# A nanobody against a bacterial glyoxalase-family protein

A surface rich in alanine poses a problem for recognition: its methyl groups are nonpolar, but each offers little to grip. The site studied here, on a bacterial glyoxalase/bleomycin resistance protein/dioxygenase, combined alanine-rich helices with neighbouring loops and a few polar side chains.

Target sequence: MDEQPYAAAITFVPVADLHASAVCYGAALGLPLVLDQGGIHIYRVARGGYLGLCQQAAPPIADDRLILTIVTADVDAVYQRLVAAGITTDGPPRENPRYRIYHFFARDPDGYRLEVQRFLHPFDGDERQTR

Starting nanobody (VHH): QVQLQESGGGLVQAGGSLRLSCTTSGFTSGFTTTSWFRQAPGEEREFVGAILTALDYTDYADSVKGRFTISRDNAKNTFYLQMNSLKTEDTAVYYCAAGRGFFLRREKNVKYWGQGTQVTVSS

The two are predicted to dock like this:
Amino acid sequence: MDEQPYAAAITFVPVADLHASAVCYGAALGLPLVLDQGGIHIYRVARGGYLGLCQQAAPPIADDRLILTIVTADVDAVYQRLVAAGITTDGPPRENPRYRIYHFFARDPDGYRLEVQRFLHPFDGDERQTR
Amino acid sequence: QVQLQESGGGLVQAGGSLRLSCTTSGFTSGFTTTSWFRQAPGEEREFVGAILTALDYTDYADSVKGRFTISRDNAKNTFYLQMNSLKTEDTAVYYCAAGRGFFLRREKNVKYWGQGTQVTVSS
């Protein structure tokens, strides 16, 4: 593995209500909350990968140019958890042959597009979701 | 027809404990949350706590955190509010509720309400 000077990447997005976001990311997706700085929560998505949520007084406007994608072997199990939590999805997981993935989309409380997927081809990435 | 039935309310001294029960009946496939709200005389109804019914996730209002615990018994279609270290300001009508969605703390998440049970905490 090549040595990198960067220990992690965090994507920050504005949210209207950290409690509602916690239902989505904490309860339904099962992500550990690794930092609580009052108006900022950080969830660990994977080794070295984090999602930061910044609470704002005015509701953020969701932007469809952003997709929050989580890669996992357990796409079906995550789908069932999101449905059990009452989260709206675009239907059950299915293959997308153009990109050779197995995936579905959901919307978080602020309307951000959330994608849960696995690759159906070799993917030479960092350590997988197993840690 | 979905119905919610509270029980276990009553009079208790400050510092004491009380357990409320909420039994659900009817078709509930659209619900992801069960929750407790309360309303003191002259006040707006306020959130107490909630549980995601399938995921064992709980959320509590700051005023009750550490003192109140929500649990459930799926075999009996019942969930509970265990109230410890009660204070006079906990005096209210307590409502159980069923709903769905992310906004556990908001009444807009609630689709069905129980009739309420009185809790009175004396000093």

Every structure and outcome below was computed, and nothing was measured in a laboratory. Residues are numbered sequentially along each chain, without an antibody numbering scheme. Each design was compared with the working design, the best one up to that point.

## CDR2 and the phenylalanines of CDR3

The first design carried L55F in CDR2, where leucine rested against target A28 and A85. Following this mutation, the nanobody was predicted to bind more weakly. No reliable pose emerged, but the rigid ring may have fitted the helical surface less well than leucine.

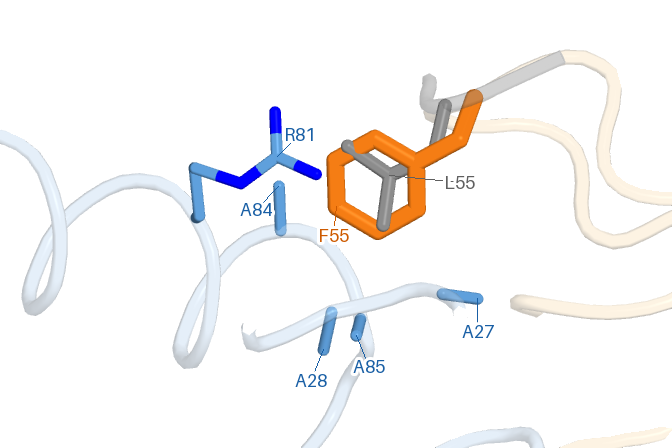
L55F beside target A27, A28, R81, A84 and A85, with the old side chain gray, the new one orange and the target's residues blue. Only one of the repeated predictions is pictured each time, with dashes for its possible hydrogen bonds; some don't hold up in repeat predictions, and the text doesn't count them.

F103G removed a CDR3 ring that lay against target A20. This variant showed far poorer predicted binding and could not be placed with confidence. Glycine probably gave up nonpolar contact and may also have loosened the loop.

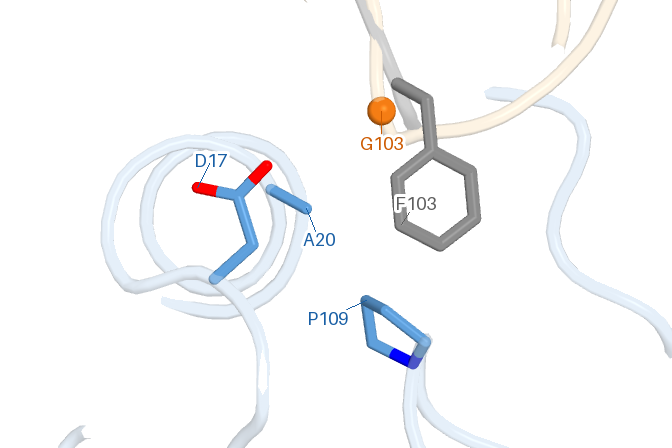
F103G with target D17, A20 and P109.

Y57I/D59Y/F102L altered two loops. In CDR2, Y57 touched target A27 and D59 grazed target H19, while F102 of CDR3 sat among target A20, V23, C24, I87, D108 and P109. In this variant, the modelled association was far weaker than in the working design. Its pose was uncertain, and the loss could not be assigned to any one mutation.

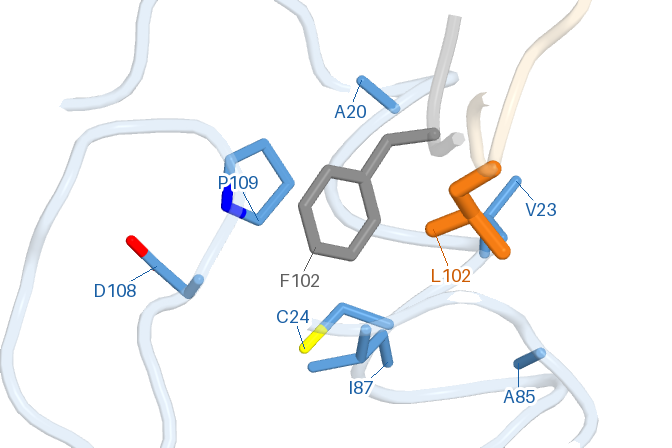
F102L, laid onto the earlier design's pose, among target A20, V23, C24, I87, D108 and P109.

L55I/F102P/F103L replaced the leucine facing target A28 and A85 and both phenylalanines around target A20. When these mutations were applied, predicted binding went down. No dependable pose showed why, although proline could have reshaped CDR3 and either other change could have disturbed packing.

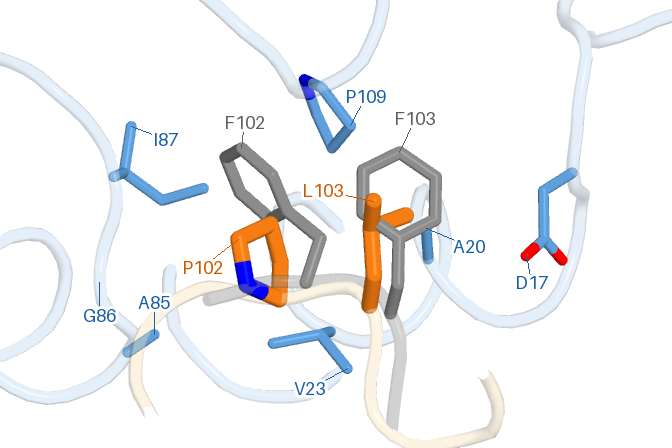
F102P/F103L near target D17, A20, V23, I87 and P109.

F102V changed only the ring that reached across the target patch around V23, I87 and P109. Following this mutation, the nanobody was predicted to bind more strongly, and it became the working design. Valine kept contact with target A20, V23, I87 and P109 while giving up C24 and D108. A compact side chain perhaps settled there more easily, suggesting that fit mattered more than reach.

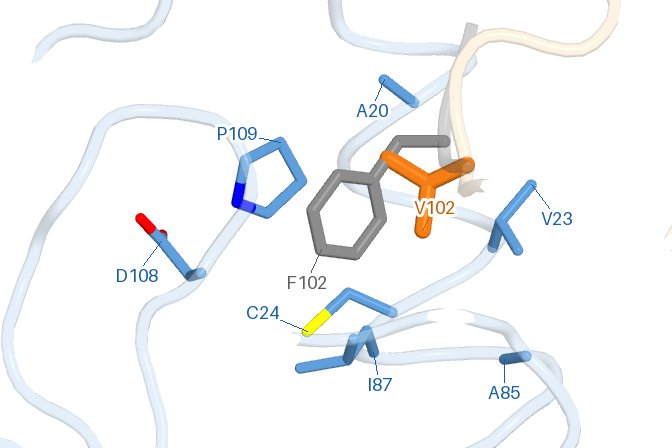
F102V among target A20, V23, C24, I87, D108 and P109.

## The periphery and the target surface around H19 and V23

G30S added a small polar side chain at a CDR1 position with no lasting target contact. The variant showed essentially unchanged predicted binding and was not kept. Serine also stayed clear of the target, which probably explained the indifference.

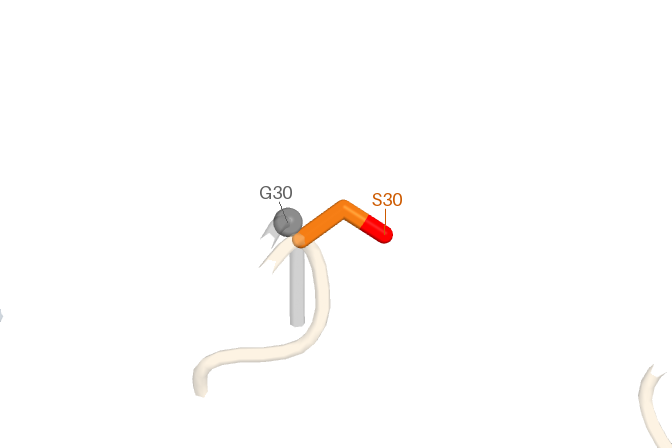
G30S, with no target residue near enough to draw.

Y57V shortened the CDR2 tyrosine, which now lay across target V23 and A27. In this variant, the computed association was far weaker than in the working design. The pose was unresolved, but valine probably could not span the helical surface that the ring had covered.

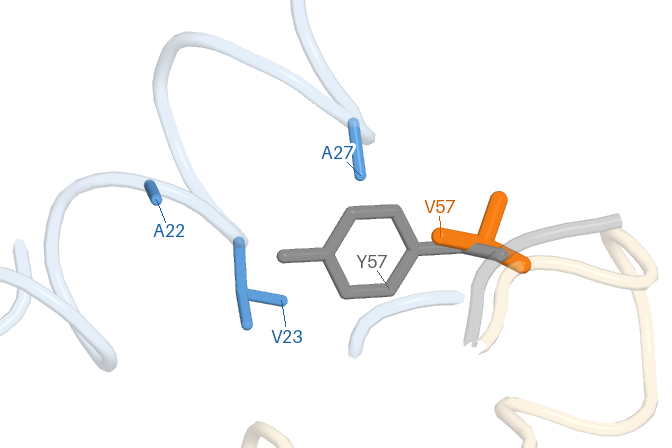
Y57V, laid onto the earlier design's pose, beside target A22, V23 and A27.

R105L replaced a CDR3 arginine that leaned on target H19 and formed a hydrogen bond to it. When this mutation was applied, predicted binding fell sharply, leaving no trustworthy pose. Leucine lacks arginine's length and charged tip, either of which may have mattered at this polar edge.

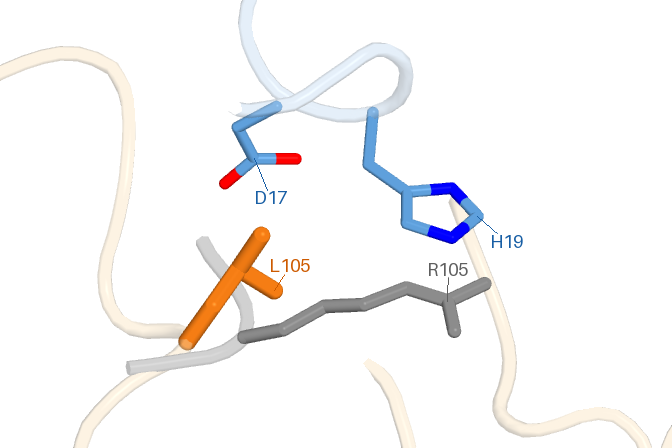
R105L, laid onto the earlier design's pose, near target D17 and H19.

L52I/D56N/E107R changed a CDR2 leucine that touched target V23, along with two acidic residues, in CDR2 and CDR3, that made no persistent contact. Following these mutations, the nanobody was predicted to bind more strongly, and all three entered the working design. Binder I52 only brushed target V23 and A84, binder N56 and R107 found no regular partner, and binder R105 lost its hydrogen bond to target H19. These contacts did not explain the gain. The more positive charge may have suited the acidic target, but no mutation was tested alone.

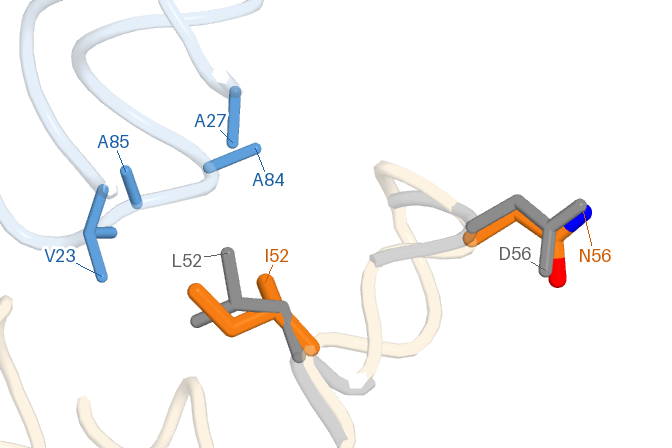
L52I/D56N with target V23, A27, A84 and A85.

V102M/R105L/R106Y altered three CDR3 contacts: valine on the target's nonpolar patch, R105 against target H19, and R106 in a salt bridge with target D17. The variant showed far poorer predicted binding and had no reliable pose. Tyrosine could not preserve the salt bridge, but R105L had already been costly alone, so the effect of the other two mutations remained unknown.

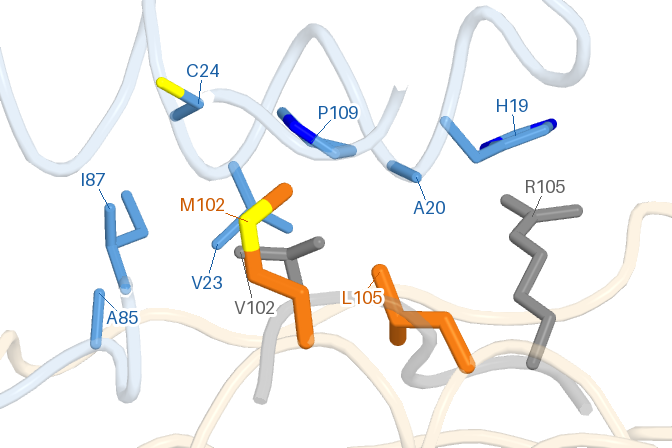
V102M/R105L near target H19, A20, V23, C24, I87 and P109.

T33N changed a CDR1 threonine that had no consistent contact with the target. In this variant, the modelled association was stronger than in the working design, and the mutation was carried forward. Asparagine made no lasting contact either, so the benefit may have been indirect, perhaps through the shape of the loop.

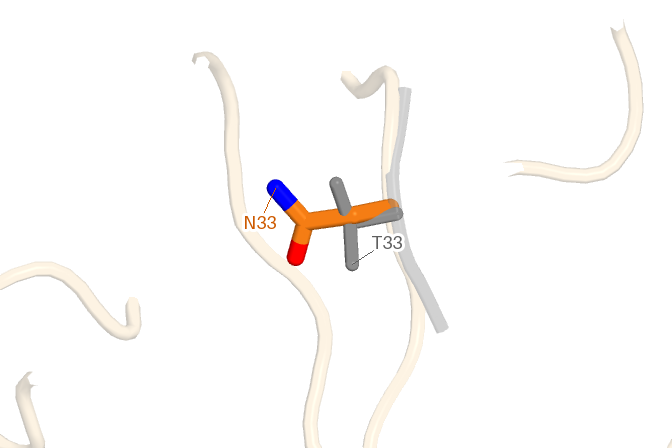
T33N, with no target residue near enough to draw.

R105L was then tested in the updated working design, where the arginine rested on target H19 without the hydrogen bond. With this mutation applied, predicted binding again dropped steeply, and the pose was uncertain. The arginine's value therefore seemed to extend beyond that hydrogen bond, possibly to its long contact surface or its charge near target D17.

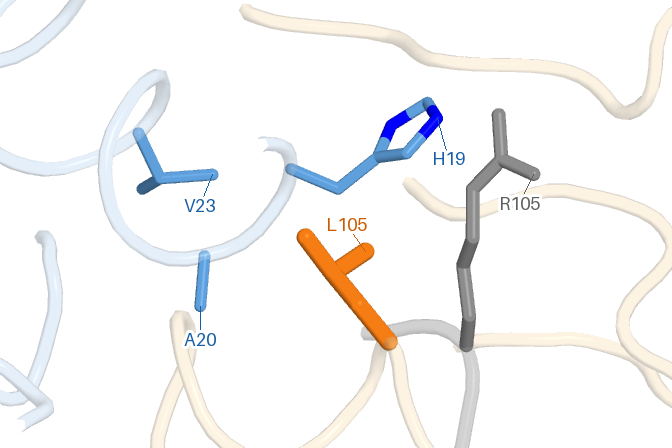
R105L beside target H19, A20 and V23.

## The loops around the target helix end at A85

L55F returned at a stage when the binder's leucine lay among target A27, A28, R81, A84 and A85. Following this mutation, the nanobody was predicted to bind far more weakly. The ring kept all those partners except A27. Elsewhere, binder I52 settled against target V23, while binder T32 lost target G86. The larger side chain may have nudged the neighbouring loops out of register.

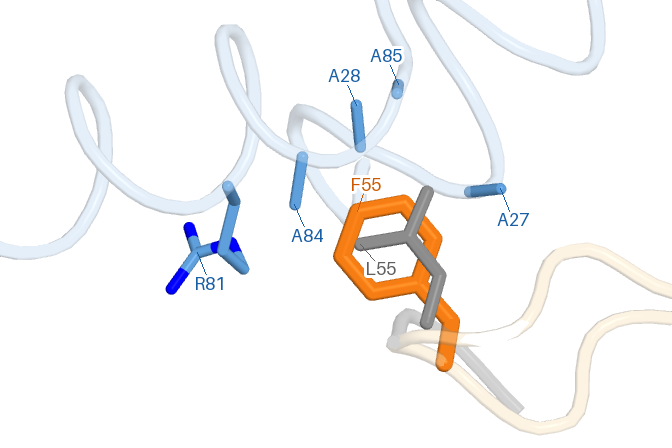
L55F among target A27, A28, R81, A84 and A85.

G30S was also repeated, with the CDR1 glycine still making no regular target contact. The variant showed about the same predicted binding, and glycine was retained. Serine again found no partner, consistent with a position outside the interface.

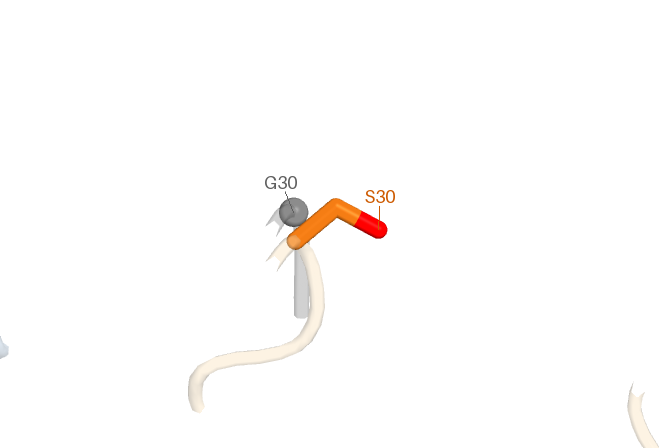
G30S, with no target residue close enough to appear.

R100K exchanged a CDR3 arginine that only grazed target G86. In this variant, the computed association was about as strong as in the working design, which stayed unchanged. Lysine made the same glancing contact and kept the positive charge, so arginine's particular shape probably mattered little here.

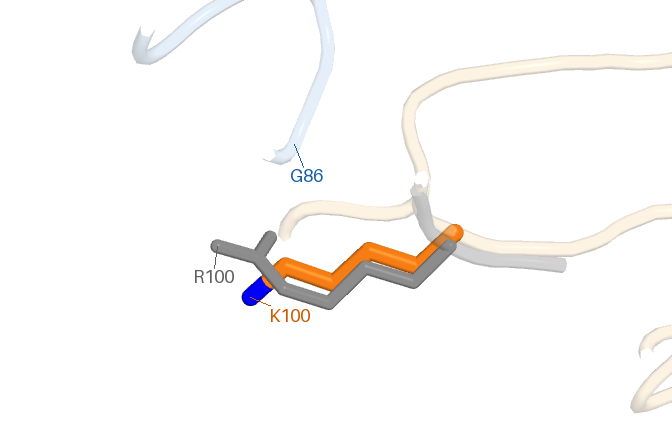
R100K near target G86.

L55Y put a phenol ring in place of the leucine bridging target A27, A28, R81, A84 and A85. When this mutation was applied, predicted binding went down sharply. Tyrosine lost target A27 and merely skimmed the others. Together with the phenylalanine designs, this suggested that a flat ring matched the surface less well than a branched aliphatic chain.

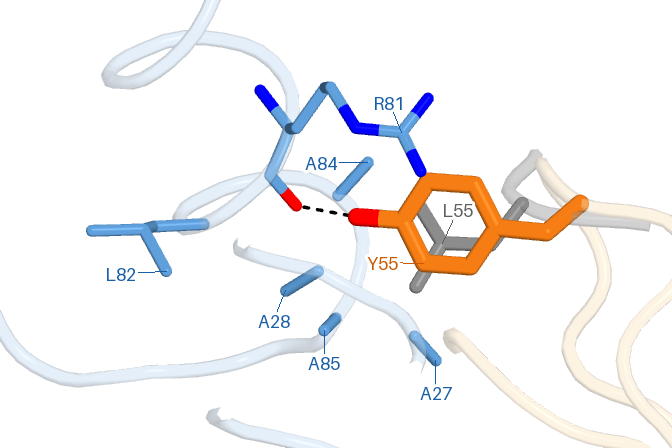
L55Y with target A27, A28, R81, L82, A84 and A85.

T32I changed the CDR1 threonine nestled against target A84, A85 and G86, where helix gave way to loop. Following this mutation, the nanobody was predicted to bind far more weakly. No dependable pose was obtained, but isoleucine may have been too bulky, or the hydroxyl may have suited the polar backbone at the helix end.

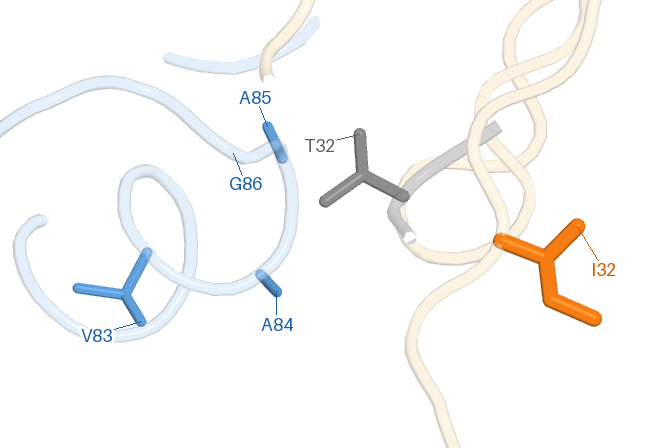
T32I beside target V83, A84, A85 and G86.

## The interface as a whole

The best design overall carried T33N/L52I/D56N/V102 in place of the starting residues, together with R107; as mutations, these were T33N/L52I/D56N/F102V/E107R. Its predicted binding was far better than that of the start, and its interface was modelled with confidence.

Final sequence: QVQLQESGGGLVQAGGSLRLSCTTSGFTSGFTNTSWFRQAPGEEREFVGAIITALNYTDYADSVKGRFTISRDNAKNTFYLQMNSLKTEDTAVYYCAAGRGVFLRRRKNVKYWGQGTQVTVSS

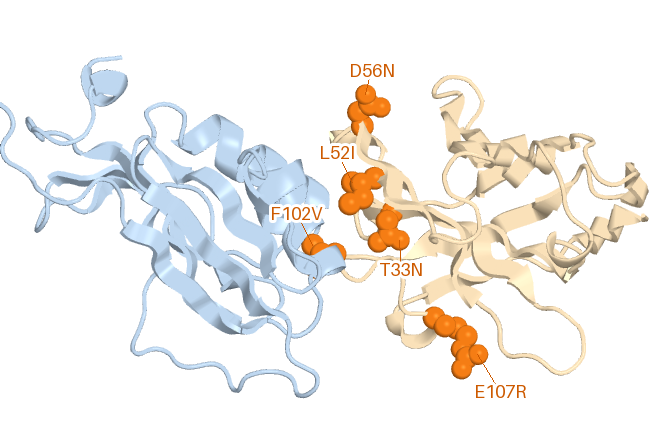
The final complex, with the target pale blue, the binder pale orange and the side chains that differ from the start as orange spheres.

The predictions favored closely fitted nonpolar contacts bordered by positive charge. In CDR3, this meant a compact valine at 102 against target A20, V23, I87 and P109, and phenylalanine at 103 against target A20 and P109. Binder L104, which was never varied, touched target V23. At the polar edge, arginine was preferred at 105 against target H19, while binder R106, never changed alone, formed the salt bridge with target D17.

In the other loops, the predictions favored leucine at 55 among the target's helical alanines, tyrosine at 57 across target V23 and A27, and a small, polar threonine at 32 by the helix end. Binder N33 and the combination L52I/D56N/E107R helped without close contacts, whereas G30S and R100K made little difference. The changes to avoid were aromatic rings at binder position 55, a bulkier nonpolar residue at 32, trimming away the rings at 57 or 103, and exchanging the arginine at 105 for leucine.